# Side-chain replacements in an antibody against a DksA C4-type domain-containing protein

The target is a DksA C4-type domain-containing protein.

Target sequence: MSEPGILLTARALVLHDLAARGFDDAVTVSALEDAVAERQWWLDQWPDGAEHIAGLVAQDMQDRLTDSGVRWPRCTACDDLNDHELRIEPELGPDPHWVCERAGISVSRLGQLT

Starting antibody Fv, with each chain numbered sequentially: VH: QVQLQESGPGLVKPSETLSLTCTVSGFSVSDKIWHWVRQAPGKGLEWLGVILGDGDTKYNTPFTSRLTISVDTSKNQFSLKLSSVTAADTAVYYCARERRFLFDHWGQGTLVTVSS VL: EIVLTQSPDFQSVTPKEKVTITCRASQSVSTYLHWYQQKPDQSPKLLIKHASELVSGIPSRFSGSGSGTDFTLTINSLEAEDAATYYCQQGFLFSYTFGQGTKLEIK

All structures and effects on binding are computed, reflecting a model's judgment of the interface rather than measurements.

## Heavy-chain D56P

With D56P in CDR-H2, predicted binding is much stronger than at the start. Asp56 has no consistent partner, whereas Pro56 rests against target Trp46 and Asp48. Proline plausibly offers the tryptophan a nonpolar surface while removing a negative charge near the target's aspartate.

Elsewhere, heavy-chain Arg99 gains a hydrogen bond to target Gln59, and heavy-chain Lys32 comes near the similarly charged target Arg87. This design becomes the running best.

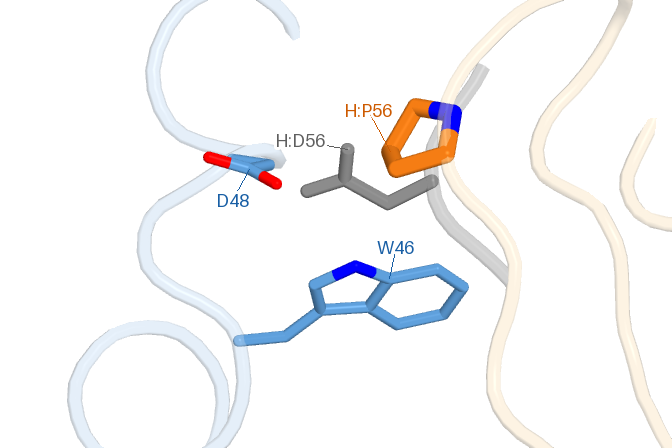
Heavy-chain D56P, with the old binder overlaid on the new pose, shows the old side chain in gray, the new in orange, and target Trp46 and Asp48 in blue. The close-ups each come from a single predicted structure, whose polar contacts are dashed; the text counts only contacts that most of the models share.

## Heavy-chain R99Y

The calculation strongly disfavors R99Y in CDR-H3. Arg99 hydrogen-bonds to target Gln59 and forms salt bridges with target Asp63 and Glu91, while tyrosine holds no lasting contact. A neutral ring probably cannot stand in for a positive charge between two acids. Arg99 stays.

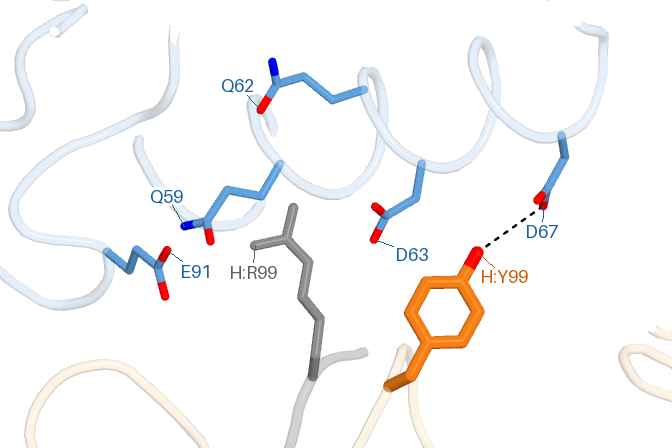
Heavy-chain R99Y is shown with target Gln59, Asp63 and Glu91.

## Heavy-chain F101Y

F101Y in CDR-H3 is predicted to be harmless, with no clear benefit. Phenylalanine lies against target Glu38 and Trp42; tyrosine keeps the first and trades the second for target Arg39. Heavy-chain Leu52 also picks up target His52. The exchanges appear to balance, and the running best keeps Phe101.

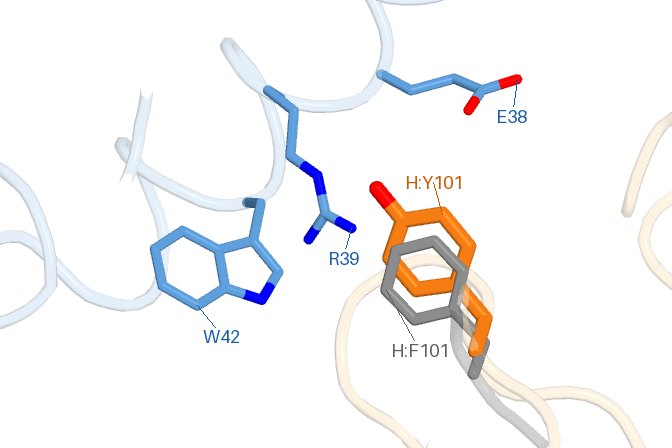
Heavy-chain F101Y appears beside target Glu38, Arg39 and Trp42.

## Light-chain E53I

Predicted affinity rises with E53I in CDR-L2. Glu53 presses against target Asp67, putting two negative charges together. Isoleucine preserves the contact without the charge, so relief of repulsion is the likely explanation. Light-chain Ile53 joins heavy-chain Pro56 in the running best.

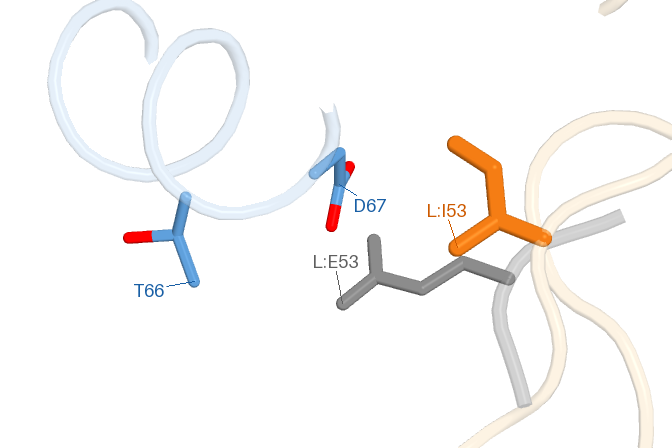
Light-chain E53I is drawn with target Thr66 and Asp67.

## Heavy-chain L52S

L52S in CDR-H2 is predicted to be very harmful. Leucine touches both target Trp42 and Trp46, but the small, polar serine reaches only Trp46. Heavy-chain Pro56 also loses target Trp46 and Asp48, and heavy-chain Lys58 loses its hydrogen bond to the backbone of target Gln45. Leucine's fit against the tryptophans may position the whole loop, and it is retained.

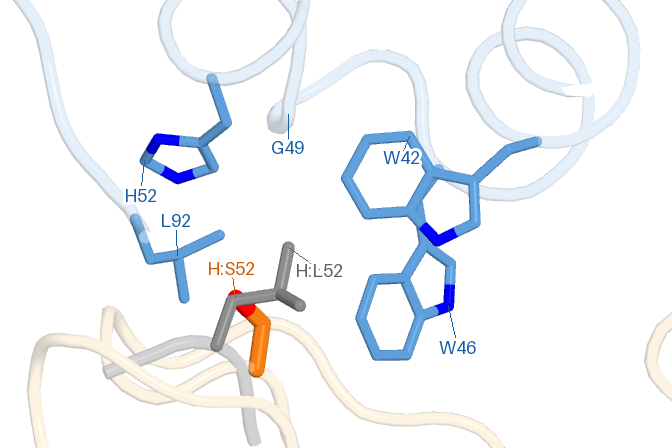
Heavy-chain L52S is shown among target Trp42, Trp46, His52 and Leu92.

## Heavy-chain R99W

Predicted binding is weaker with R99W. Tryptophan lies against target Gln59 and Asp63 and hydrogen-bonds to the latter, but gives up arginine's salt bridges to target Asp63 and Glu91. Neighboring heavy-chain Arg100 gains bridges to target Asp63 and Asp67, apparently without making up for the missing charge. The replacement is dropped.

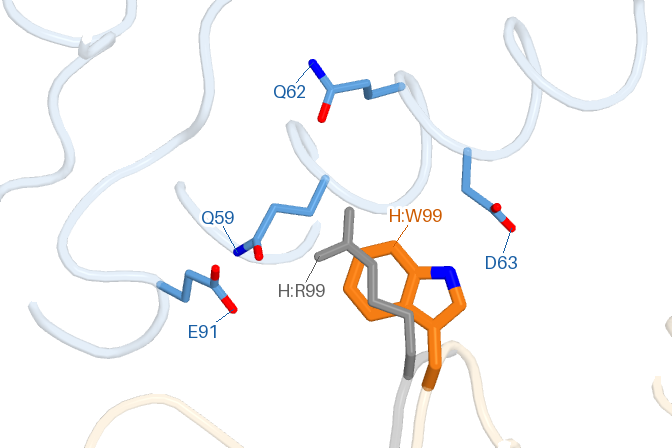
Heavy-chain R99W appears with target Gln59, Asp63 and Glu91.

## Light-chain Y32F

Y32F in CDR-L1 leaves predicted affinity about level. Removing the hydroxyl costs a hydrogen bond to target Glu38, while the ring still leans on that residue. This suggests the bond adds little, as can happen when water competes for the same groups. The running best keeps Tyr32.

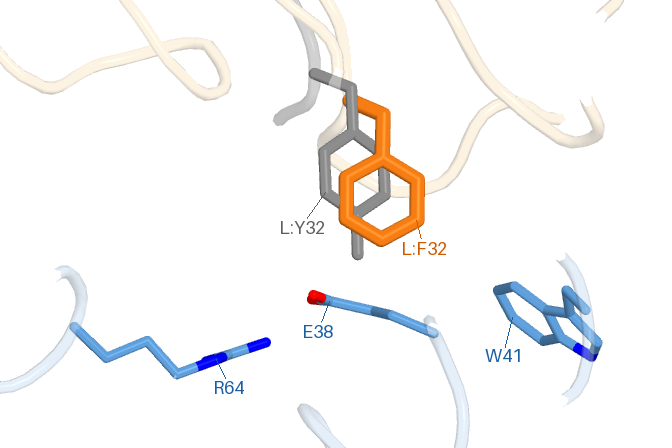
Light-chain Y32F is drawn with target Glu38, Trp41 and Arg64.

## Light-chain F94Q

The calculation neither favors nor disfavors F94Q in CDR-L3. Phenylalanine contacts target Trp42, Gln45 and Trp46, whereas glutamine keeps only Gln45. Heavy-chain Arg99 also loses its hydrogen bond to target Gln59. The contacts do not explain why these losses are tolerated. Phe94 remains.

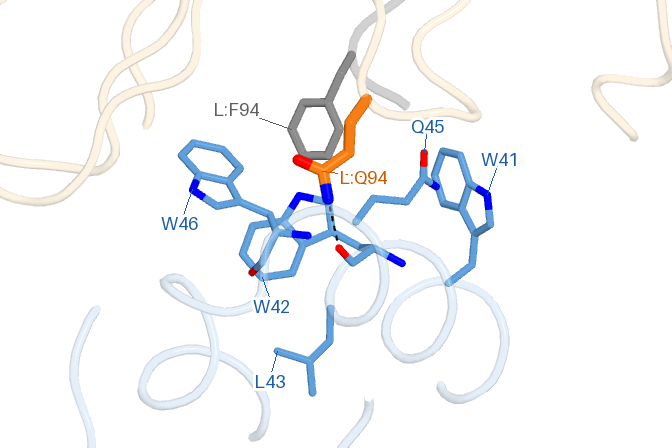
Light-chain F94Q is shown near target Trp42, Gln45 and Trp46.

## Heavy-chain L52Y

Predicted affinity falls sharply with L52Y. Tyrosine meets target Leu92 in place of leucine's partners, target Trp42 and Trp46. Heavy-chain Pro56 parts from target Asp48, heavy-chain Arg99 loses its hydrogen bond to target Gln59, and heavy-chain Arg100 loses its salt bridge to target Glu38.

Taken with the serine result, this suggests a space suited to a medium-sized hydrophobic side chain. Leu52 stays.

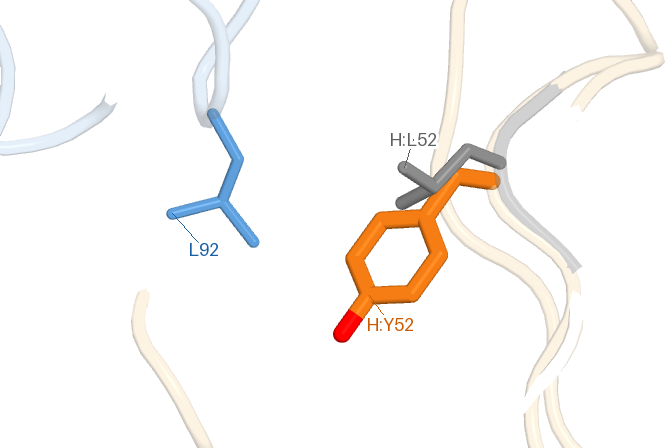
Heavy-chain L52Y appears with target Leu92, the old binder overlaid on the new pose.

## Light-chain F94Y

Predicted binding is essentially unchanged by F94Y. Tyrosine covers the same target residues as phenylalanine: Trp42, Gln45 and Trp46. There seems to be room for the hydroxyl but no reward for it, and the replacement is not carried forward.

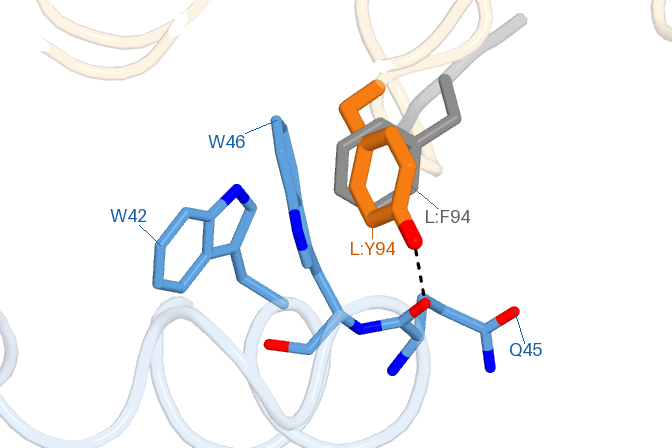
Light-chain F94Y is drawn beside target Trp42, Gln45 and Trp46.

## Heavy-chain F27H

F27H in CDR-H1 is predicted to be neutral. Phenylalanine only grazes target Arg87, and histidine makes similarly faint contact with target Glu101. The position is probably too peripheral for this replacement to matter. The running best is unchanged.

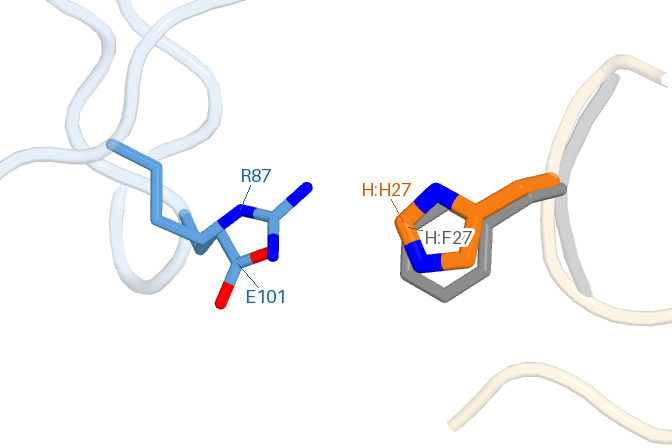
Heavy-chain F27H is shown with target Arg87 and Glu101.

## Heavy-chain K58Y

With K58Y in CDR-H2, predicted binding is far weaker. Lysine donates a hydrogen bond to the backbone of target Gln45 and lies along target Trp46. The tyrosine design cannot be placed reliably on the target, so its contacts are unknown. Lysine's flexible, amine-tipped chain may fill both roles in a way a rigid ring cannot, and it is kept.

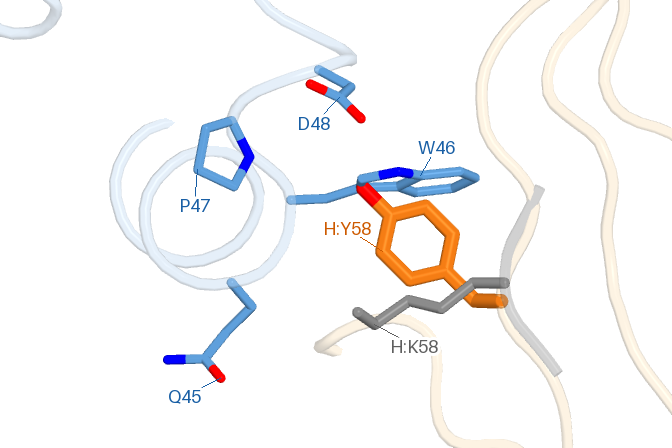
Heavy-chain K58Y, overlaid on the earlier design's pose, appears with target Gln45 and Trp46.

## Heavy-chain D31V

D31V in CDR-H1 is disfavored by the calculation. Aspartate just brushes target Pro90, Glu91 and Leu92, while valine settles against Pro90. Heavy-chain Lys32 moves away from the like charge of target Arg87, but heavy-chain Phe101 loses target Arg39. These mixed changes offer no clear explanation. Asp31 remains.

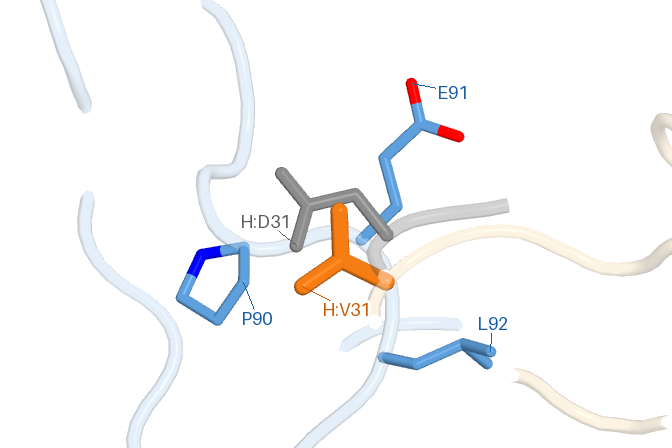
Heavy-chain D31V is drawn with target Pro90, Glu91 and Leu92.

## Heavy-chain R100V

R100V in CDR-H3 brings a large fall in predicted affinity. Arg100 forms a salt bridge with target Glu38 and rests against target Asp60 and Arg64, despite the latter's positive charge. The valine design yields no trustworthy binding arrangement to inspect, but valine presumably lacks the necessary reach and charge. It is set aside.

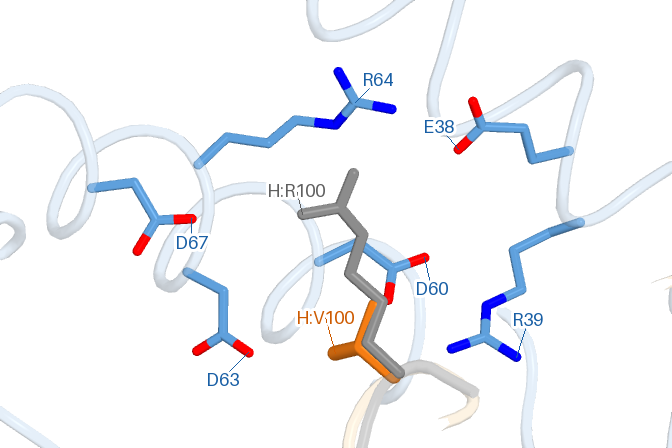
Heavy-chain R100V is shown among target Glu38, Asp60 and Arg64.

## Heavy-chain R100N

R100N is predicted to be very harmful. Asparagine only skims target Glu38, Arg39, Asp60 and Asp63, and arginine's salt bridge is gone. Heavy-chain Lys58 also loses its bond to the backbone of target Gln45. Polarity alone seems no substitute for a long, positive side chain, so Arg100 stays.

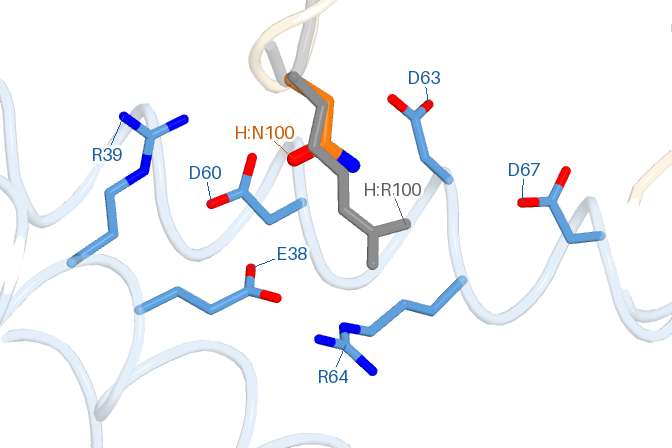
Heavy-chain R100N appears with target Glu38, Arg39, Asp60 and Asp63.

## Heavy-chain R99N

The calculation disfavors R99N. Arginine's hydrogen bond and salt bridges give way to a glancing contact with target Asp63. Heavy-chain Arg100 takes up a bridge to that aspartate and heavy-chain Leu52 gains target Leu92, while heavy-chain Phe101 loses target Arg39. As with tyrosine and tryptophan, lost charge is the likely cost. The running best keeps Arg99.

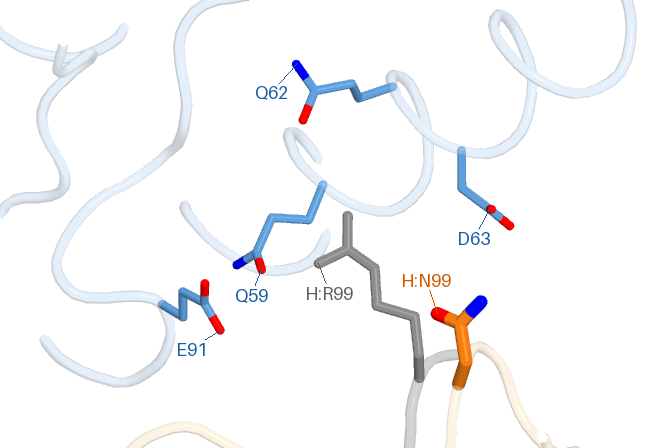
Heavy-chain R99N is drawn with target Gln59, Asp63 and Glu91.

## Light-chain S95P

S95P in CDR-L3 is predicted to be helpful. Neither serine nor proline makes sustained contact with the target. However, the backbones of light-chain Phe92 and Phe94 gain hydrogen bonds to target Gln45, and heavy-chain Leu52 reaches target Leu92. Proline restricts backbone motion and may hold the loop in a shape suited to those bonds. The replacement enters the running best.

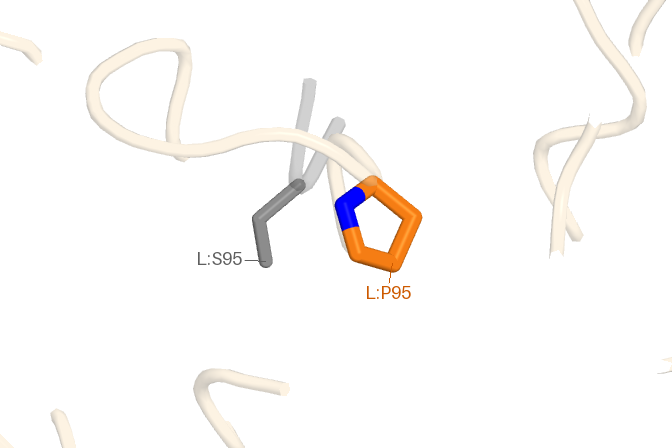
Light-chain S95P is shown with no target residue near enough to draw.

## Heavy-chain D56P + light-chain E53I + light-chain S95P

The best design overall combines these three replacements. Its predicted binding is much stronger than that of the starting antibody, and its interface is modelled with confidence.

Final sequence: VH: QVQLQESGPGLVKPSETLSLTCTVSGFSVSDKIWHWVRQAPGKGLEWLGVILGDGPTKYNTPFTSRLTISVDTSKNQFSLKLSSVTAADTAVYYCARERRFLFDHWGQGTLVTVSS VL: EIVLTQSPDFQSVTPKEKVTITCRASQSVSTYLHWYQQKPDQSPKLLIKHASILVSGIPSRFSGSGSGTDFTLTINSLEAEDAATYYCQQGFLFPYTFGQGTKLEIK

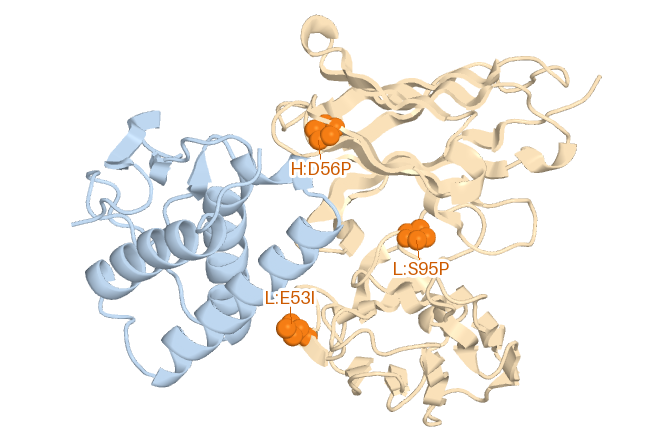
The whole complex shows the target in pale blue and the antibody in pale orange, with heavy-chain Pro56 and light-chain Ile53 and Pro95 as orange spheres.

## What this target wants from a binder

The predictions favor long, positive side chains facing the target's acids. Heavy-chain Arg99 pairs with target Asp63 and Glu91, and heavy-chain Arg100 with target Glu38. Beside target Asp67, uncharged light-chain Ile53 is preferred to glutamate.

Around target Trp42 and Trp46, they favor closely fitted nonpolar contacts. Heavy-chain Leu52 meets both rings, heavy-chain Pro56 sits against Trp46, and heavy-chain Lys58 runs along that ring while bonding to the backbone of target Gln45. Light-chain Pro95 appears to help indirectly, by shaping its loop.

Heavy-chain positions 27 and 101 and light-chain positions 32 and 94 tolerate the replacements tried, without predicted gain. The calculations argue against neutral residues at heavy-chain 99 or 100, a small polar or bulky aromatic residue at heavy-chain 52, tyrosine at heavy-chain 58, valine at heavy-chain 31, and acids at heavy-chain 56 or light-chain 53.